Q: The target is a glutaredoxin domain-containing protein from unclassified Theionarchaea: MNYSLDKYTTHVKGENRGNIVMFTLNSCPWCRKTKQLLNTIGVEYSYVDIDCAAREDRQRLMETLEKWNPACIFPTVVINKDQCISGHNQFRIREALEKHQSTVDKEN

The starting binder is a nanobody: QVQLVESGGGLVQAGGSLRLSCAASGFDLDFRSMHWYRQAPGKEREWVAAIFLLLDFRHYADSVKGRFTISRDNAKNTVYLQMNSLKPEDTAVYYCNVVGQDDDGDEEDYWGQGTQVTVSS

Here is the predicted structure of the unmutated complex.
């Protein structure tokens, strides 16, 4: 795990639907809406507000984001270190979470 | 509709300078990166530089670092690539690129038509 990422990571408790990590900006309205969405659904996730990081660490955090999402769109939601959802894409976020819910809960 | 229009290419002698422009319309760049790529004949498209103005983030390929500077005009939705100390190996078609999103939030790549840069020895 990247040192800069660990240092600035905030954990939000909730139902485990996979490893969810968001790259965000505190100043970005879409990032706040995405956090609100996940909070309402009640899933466990982590996020990193890059604009709140110390200046010397922002470069490395942005380079980490760029590896997942070269467009550097905020937010970027990374699920299970595999799937990347770019932007406040409510439809794709819900779809990904339903996939994990179907695996755990069964009732489809 | 999103459009990207490059300009400023041309023929220049080695050691010379050119300034490329990429004018963007149809979306807000504040939370996105704009990129410059280039493609020489018979080669794959190569990433050159990126800019994310909100975080004062600029990043360059090693081959152009120290010679090229990416910037934005605050009064326009336009990004520039200042190319100094040009070499024949910089000869290529230069493209600007932004990743956008459709109404469903799915990514769509946007590319300009390109502008030719030719550096003679």
């Amino acid at each position: 795990m990247n040192y800069s990422l660990d240092k600035y990571t905030t954990h939000v408790k909730g139902e485990n639907r996979g490893n969810i990590v968001m790259f965000t900006l505190n100043s970005c309205p879409w990032c706040r809406k995405t956090k609100q969405l996940l909070n309402t659904i009640g899933v466990e996730y982590s996020y990193v507000d890059i604009d709140c990081a110390a200046r010397e660490d922002r470069q490395r955090l942005m380079e980490t984001l760029e590896k997942w999402n070269p467009a550097c769109i905020f937010p970027t939601v990374v699920i299970n270190k595999d799937q990347c959802i770019s932007g406040h894409n409510q439809f794709r976020i819900r779809e990904a979470l339903e996939k994990h819910q179907s695996t755990v809960d069964k009732e489809n | 509709q999103v459009q990207l229009v490059e300009s400023g290419g041309g023929l220049v002698q080695a050691g010379g300078s050119l300034r490329l422009s990429c004018a963007a319309s149809g979306f807000d760049l504040d939370f996105r990166s704009m990129h410059w790529y280039r493609q020489a004949p018979g080669k794959e498209r190569e990433w050159v530089a990126a800019i994310f103005l909100l975080l004062d983030f600029r990043h360059y390929a090693d081959s152009v670092k120290g010679r090229f500077t990416i910037s934005r005009d605050n009064a326009k939705n336009t990004v520039y690539l200042q190319m100094n100390s040009l070499k024949p190996e910089d000869t290529a078609v230069y493209y600007c690129n932004v990743v956008g999103q459709d109404d469903d939030g799915d990514e769509e790549d946007y590319w300009g038509q390109g502008t030719q840069v030719t550096v003679s020895s």

Where do they meet?

A: The site includes helical target residues such as Trp30, Gln59, Met62 and Glu66, strand residue Ser86, and loops around Cys28, Ile73 and His88. Numbering is sequential along each chain and follows no antibody scheme. Every structure and binding outcome here is a computer prediction, with nothing measured.

Q: The first round is p.Phe57Trp's smaller aromatic counterpart, p.Phe57Tyr, in the binder's CDR2. What happens?

A: Phe57 rests against target Gln59 and Met62. The substitution brings a predicted gain and becomes the running best. Tyr57 keeps both contacts, reaches target Glu63 and hydrogen-bonds to Glu66. Its hydroxyl probably adds a polar anchor while the ring preserves the packing.

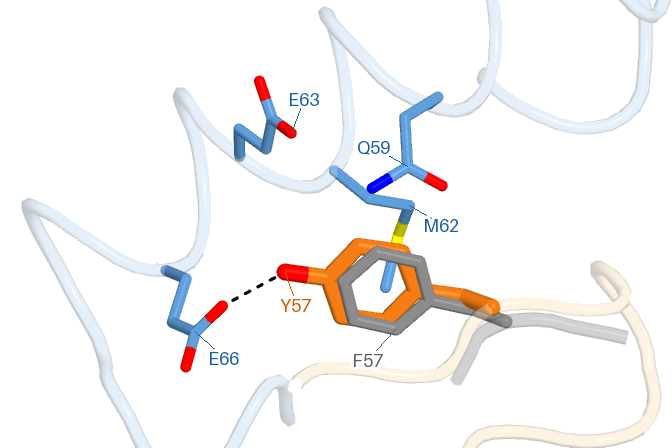
The p.Phe57Tyr site, with the old side chain gray, the new one orange, and target Gln59, Met62, Glu63 and Glu66 blue. Each close-up shows one of several predicted models, with close polar atoms joined by dashes; some don't hold up in repeat predictions, and the text doesn't count them.

Q: And the same exchange in CDR1, p.Phe31Tyr?

A: Phe31 lies against target Leu25, Ser27 and Cys28. Computed binding goes down, so phenylalanine stays. The variant cannot be placed reliably, leaving it only a guess that the hydroxyl suits this patch poorly.

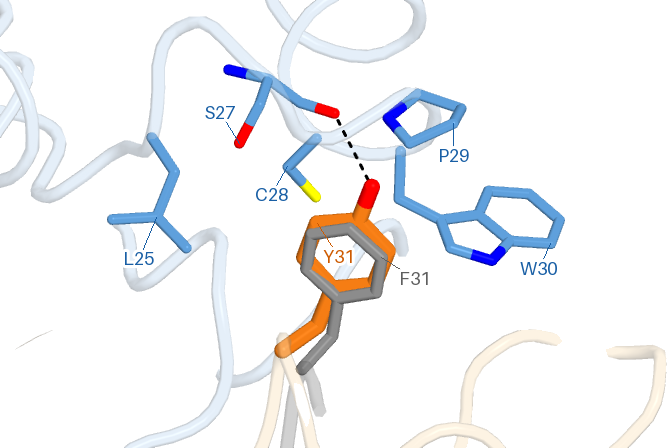
The p.Phe31Tyr site with target Leu25, Ser27, Cys28, Pro29 and Trp30.

Q: What about p.Asp104Glu in CDR3?

A: Asp104 grazes target His88. The substitution is predicted to be tolerated, without a gain, and is not kept. Glu104 is equally peripheral, which may be why its length matters little, although binder Glu107 loses contact with target Ile73.

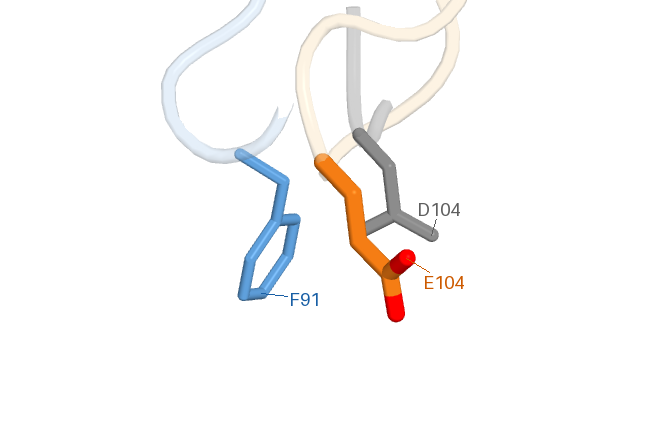
The p.Asp104Glu site with target Phe91.

Q: How does p.Arg32Lys fare?

A: Arg32, in CDR1, has no lasting contact with the target. There is a predicted loss, and arginine stays. Lys32 has no lasting contact either, so the contacts do not explain the result.

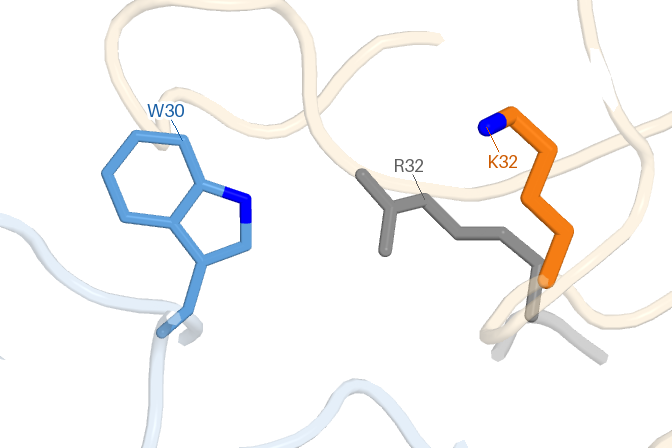
The p.Arg32Lys site with target Trp30.

Q: What does p.Arg58Gly do?

A: Binder Arg58, in CDR2, only brushes target Gln59. Computed binding goes down sharply, and the substitution is dropped. No dependable pose emerges. Glycine may make the backbone too flexible beside binder Tyr57.

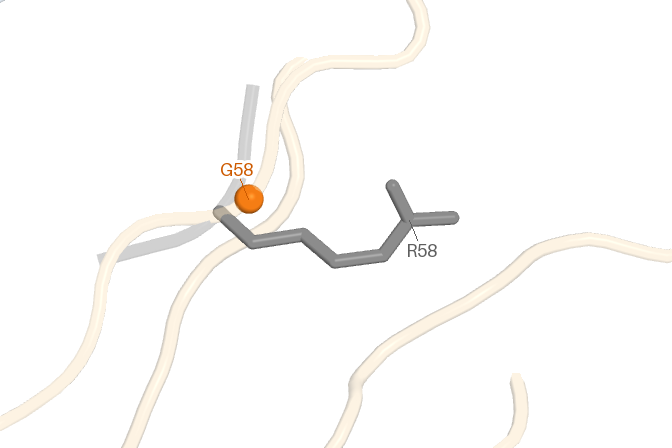
The p.Arg58Gly site, with no target residue close enough to draw.

Q: And next door, p.His59Gln?

A: Binder His59 sits against target Glu66. The substitution is predicted to be very damaging, so histidine remains. The variant has no reliable pose, but glutamine may be unable to reproduce the ring's fit against that acid.

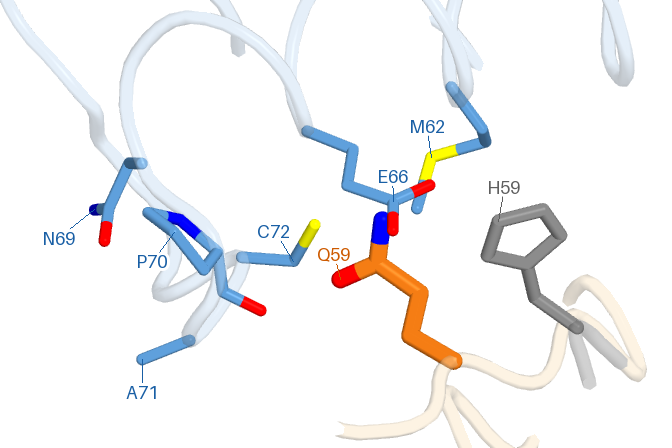
The p.His59Gln site with target residues including Met62, Glu66 and Ala71.

Q: What comes of p.Asp106Asn in CDR3?

A: Asp106 hydrogen-bonds to target Asn89. Computed binding is about level, and the running best stands. Asn106 merely skims target His88 and Asn89, suggesting that neither the charge nor that bond contributes much overall.

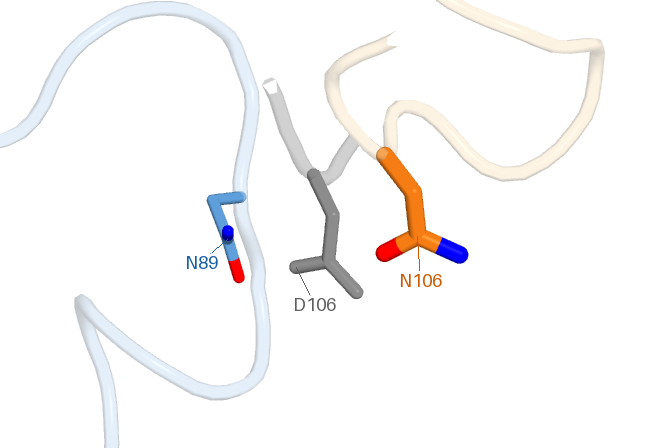
The p.Asp106Asn site with target Asn89.

Q: How about p.Glu107Ala?

A: Glu107, also in CDR3, lies against target Ile73 and Ser86 and hydrogen-bonds to the serine. The predicted loss is large, and alanine is discarded. With no trustworthy pose, the cause is uncertain: alanine removes both the polar group and most of the packing surface.

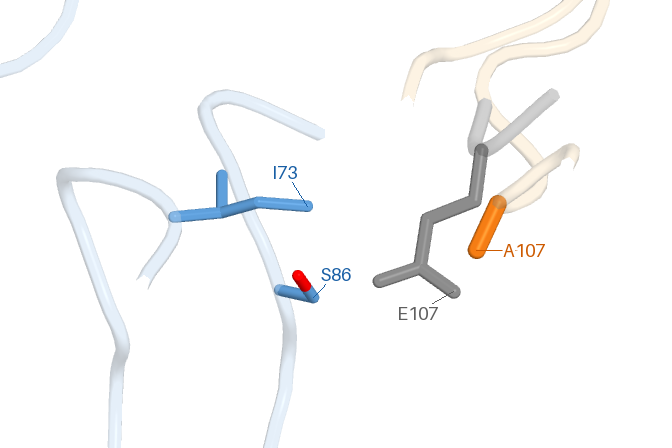
The p.Glu107Ala variant overlaid on the earlier pose, with target Ile73 and Ser86.

Q: Back in CDR2, what about p.Tyr57Trp?

A: Tyr57 contacts target Gln59, Met62 and Glu63 and hydrogen-bonds to Glu66. Computed binding goes down steeply, so tyrosine stays. The variant finds no convincing placement. Tryptophan lacks the hydroxyl and may be too bulky against this helix.

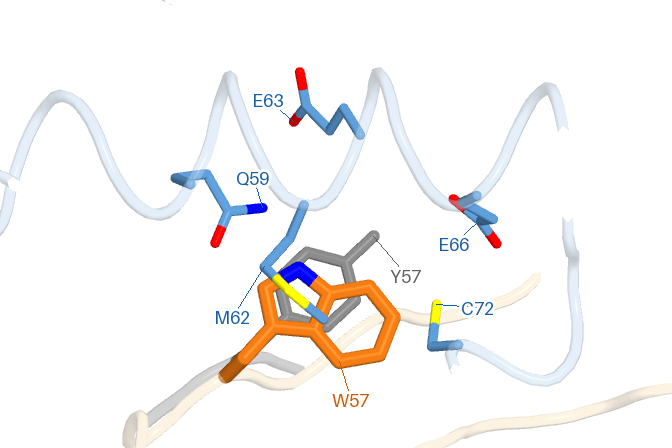
The p.Tyr57Trp site with target Gln59, Met62, Glu63, Glu66 and Cys72.

Q: What happens with p.Gln101Leu in CDR3?

A: Gln101 makes glancing contact with target Ile73, Phe74, Gly87 and His88. The substitution is predicted to be advantageous and joins Tyr57 in the running best. Leu101 settles against target Trp30, Ile73 and Gly87, probably covering this nonpolar patch better than an amide can. Binder Gly105 also gains a backbone-to-backbone hydrogen bond with target His88, while binder Asp106 loses its bond to target Asn89.

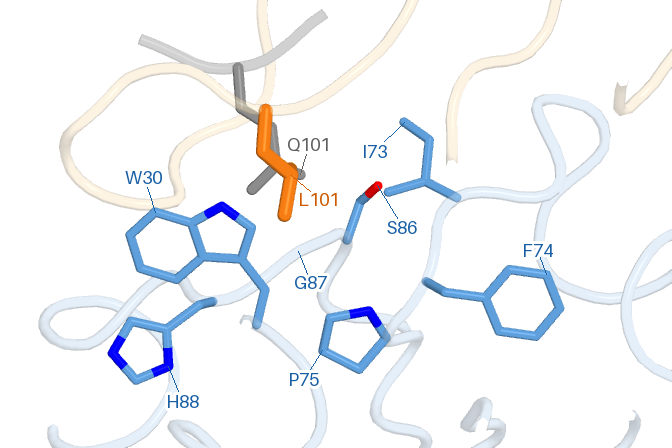
The p.Gln101Leu site with target residues including Trp30, Ile73, Gly87 and His88.

Q: And p.Glu107Val?

A: Glu107 now touches target Ile73 and hydrogen-bonds to Ser86. Computed binding goes up, and valine is carried forward. Val107 nestles against both residues without the bond. Taken with the alanine result, this suggests that the position needs enough nonpolar bulk and can do without the charge.

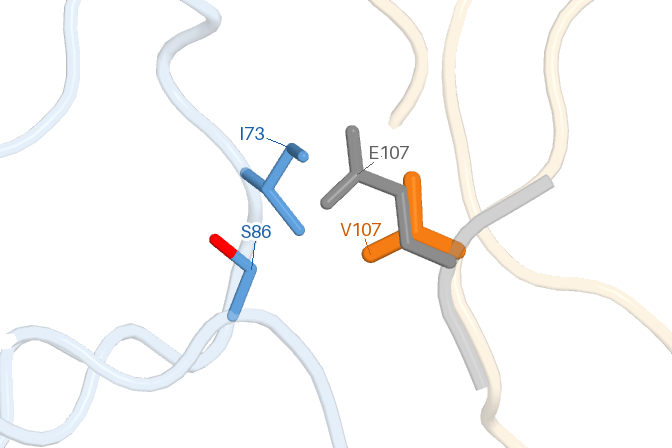
The p.Glu107Val site with target Ile73 and Ser86.

Q: What does p.Phe31Tyr do on this running best?

A: Phe31 here contacts target Leu25, Ser27, Cys28 and Pro29. Again there is a predicted loss, and phenylalanine stays. Tyr31 keeps those partners and hydrogen-bonds to the backbone of target Ser27, but binder Tyr57 loses a contact with target Cys72. The new bond may not repay the cost of taking the hydroxyl out of water.

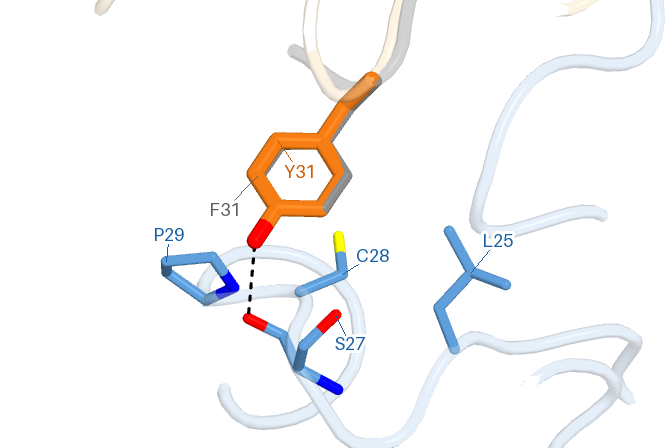
The p.Phe31Tyr site with target Leu25, Ser27, Cys28 and Pro29.

Q: And p.Phe31Thr?

A: Phe31 starts on that same patch. Threonine is predicted to be severely damaging and is not kept. It makes no persistent target contact, and binder Tyr57 loses touch with target Glu63 and Cys72. The side chain is probably too short to replace the ring.

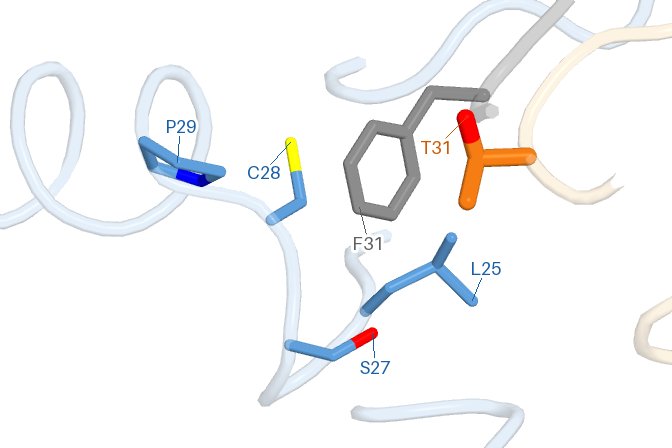
The p.Phe31Thr site with target Leu25, Ser27, Cys28 and Pro29.

Q: How does p.Val99Thr fare in CDR3?

A: Val99 leans on target Ile73. Computed binding goes down, so valine remains. Thr99 touches target Ala71 and Ile73, binder Leu55 picks up target Ile50, and binder Tyr57 loses target Cys72. Threonine is shaped much like valine, so the likely cost is a polar hydroxyl in nonpolar surroundings.

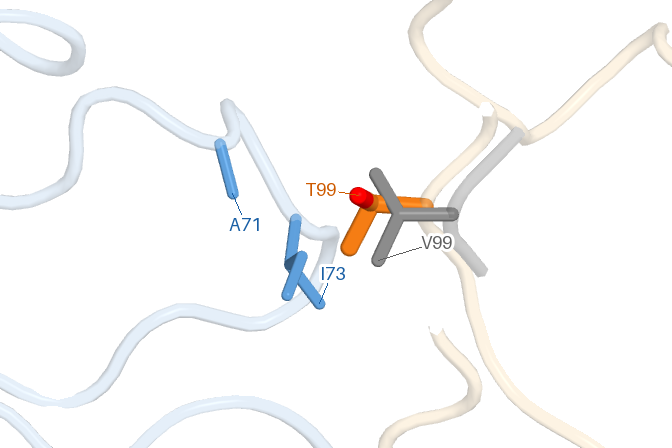
The p.Val99Thr site with target Ala71 and Ile73.

Q: What about p.Tyr57Lys?

A: Tyr57 lies along target Gln59, Met62, Glu63 and Cys72, with its hydrogen bond to Glu66. A large predicted loss leaves the running best unchanged. There is no reliable pose to inspect, but a positive charge near those glutamates seems a poor replacement for the ring and hydroxyl.

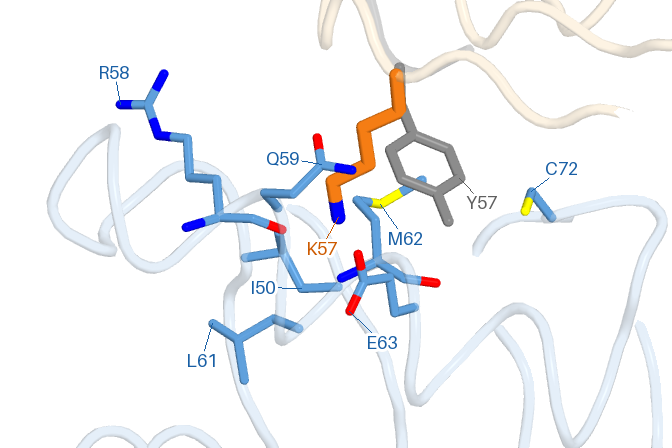
The p.Tyr57Lys variant overlaid on the earlier pose, with target residues including Gln59, Met62, Glu63 and Cys72.

Q: What comes of p.Asp106Leu?

A: Asp106 now only grazes target His88 and Asn89. This round gives a predicted gain, and leucine enters the running best. Leu106 rests against target Asn89. Since asparagine makes little difference in the earlier round, added packing is a likelier cause than removal of the charge.

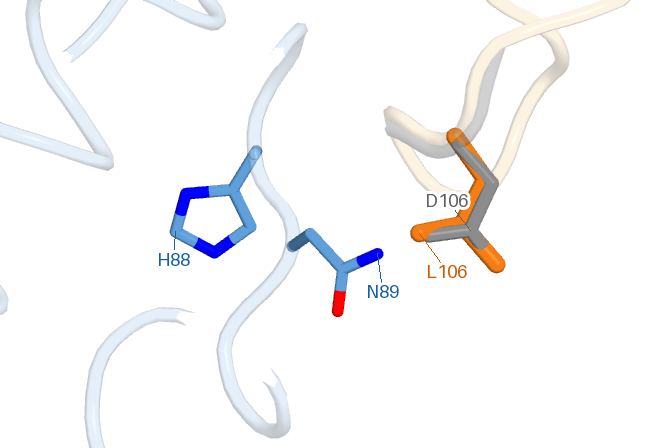
The p.Asp106Leu site with target His88 and Asn89.

Q: And p.Phe52Leu in CDR2?

A: Phe52 sits against target Leu25, Met62 and Phe74. The substitution is predicted to be damaging and is dropped. Leu52 keeps the latter two but misses Leu25, and binder Tyr57 loses target Glu63. Leucine probably underfills this hydrophobic patch.

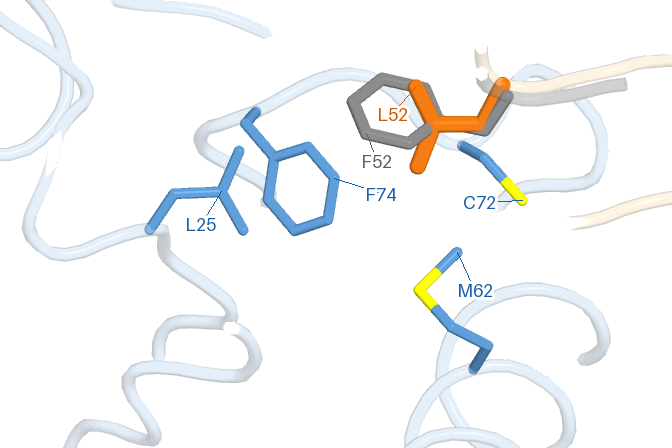
The p.Phe52Leu site with target Leu25, Met62, Cys72 and Phe74.

Q: What does p.Arg58Asp do?

A: Binder Arg58 has no stable target contact at this stage. Computed binding is essentially unchanged, and arginine stays. Asp58 has no stable contact either. Tolerance of a charge reversal fits the idea that glycine's problem lies in the backbone, though the two rounds start from different designs.

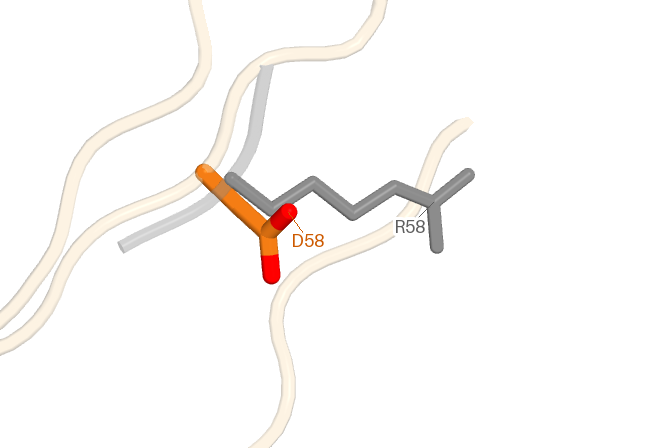
The p.Arg58Asp site, with no target residue close enough to draw.

Q: How about p.Phe52Tyr?

A: Phe52 again starts against target Leu25, Met62 and Phe74. The result is a predicted loss, so phenylalanine is retained. Tyr52 trades target Leu25 for Cys72, while binder Leu55 gains target Leu25 and Phe74. The hydroxyl may shift the ring from its preferred seat, and both replacements at this position lose their own contact with Leu25.

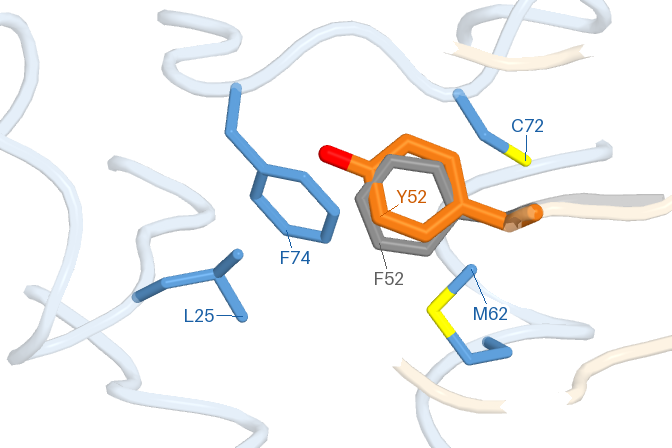
The p.Phe52Tyr site with target Leu25, Met62, Cys72 and Phe74.

Q: Which design is best overall?

A: The one carrying p.Phe57Tyr/p.Gln101Leu/p.Asp106Leu/p.Glu107Val, which shows a large predicted gain over the start and a confidently modelled interface. Its sequence is: QVQLVESGGGLVQAGGSLRLSCAASGFDLDFRSMHWYRQAPGKEREWVAAIFLLLDYRHYADSVKGRFTISRDNAKNTVYLQMNSLKPEDTAVYYCNVVGLDDDGLVEDYWGQGTQVTVSS

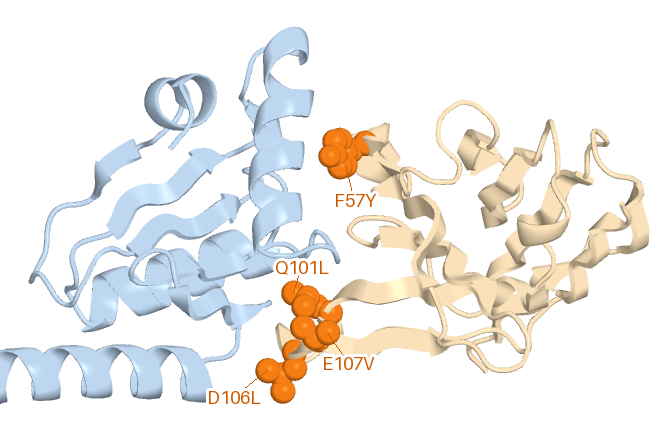
The whole complex, with the target pale blue, the binder pale orange and the side chains that differ from the start as orange spheres.

Q: What does this target want from a binder?

A: The predictions favor closely fitted aromatic residues in CDR1 and CDR2: Phe31 on the target's Cys28 loop, Phe52 on target Leu25, Met62 and Phe74, and Tyr57 along the helix bearing target Glu66. Binder Tyr57 and His59 both hydrogen-bond to that glutamate. Binder Ser33 bonds to the backbone of target Ala71 and binder Leu55 touches target Met62, though no round tests either.

In CDR3, they favor branched nonpolar side chains: Val99, Leu101 and Val107 around target Ile73, with Leu101 also reaching target Trp30, and Leu106 against target Asn89.

On the binder, they argue against added hydroxyls at 31, 52 and 99, smaller residues at 31 and 52, alanine at 107, tryptophan or lysine at 57, and glutamine at 59. They also disfavor lysine at 32 and glycine at 58, even though those positions make little or no contact with the target.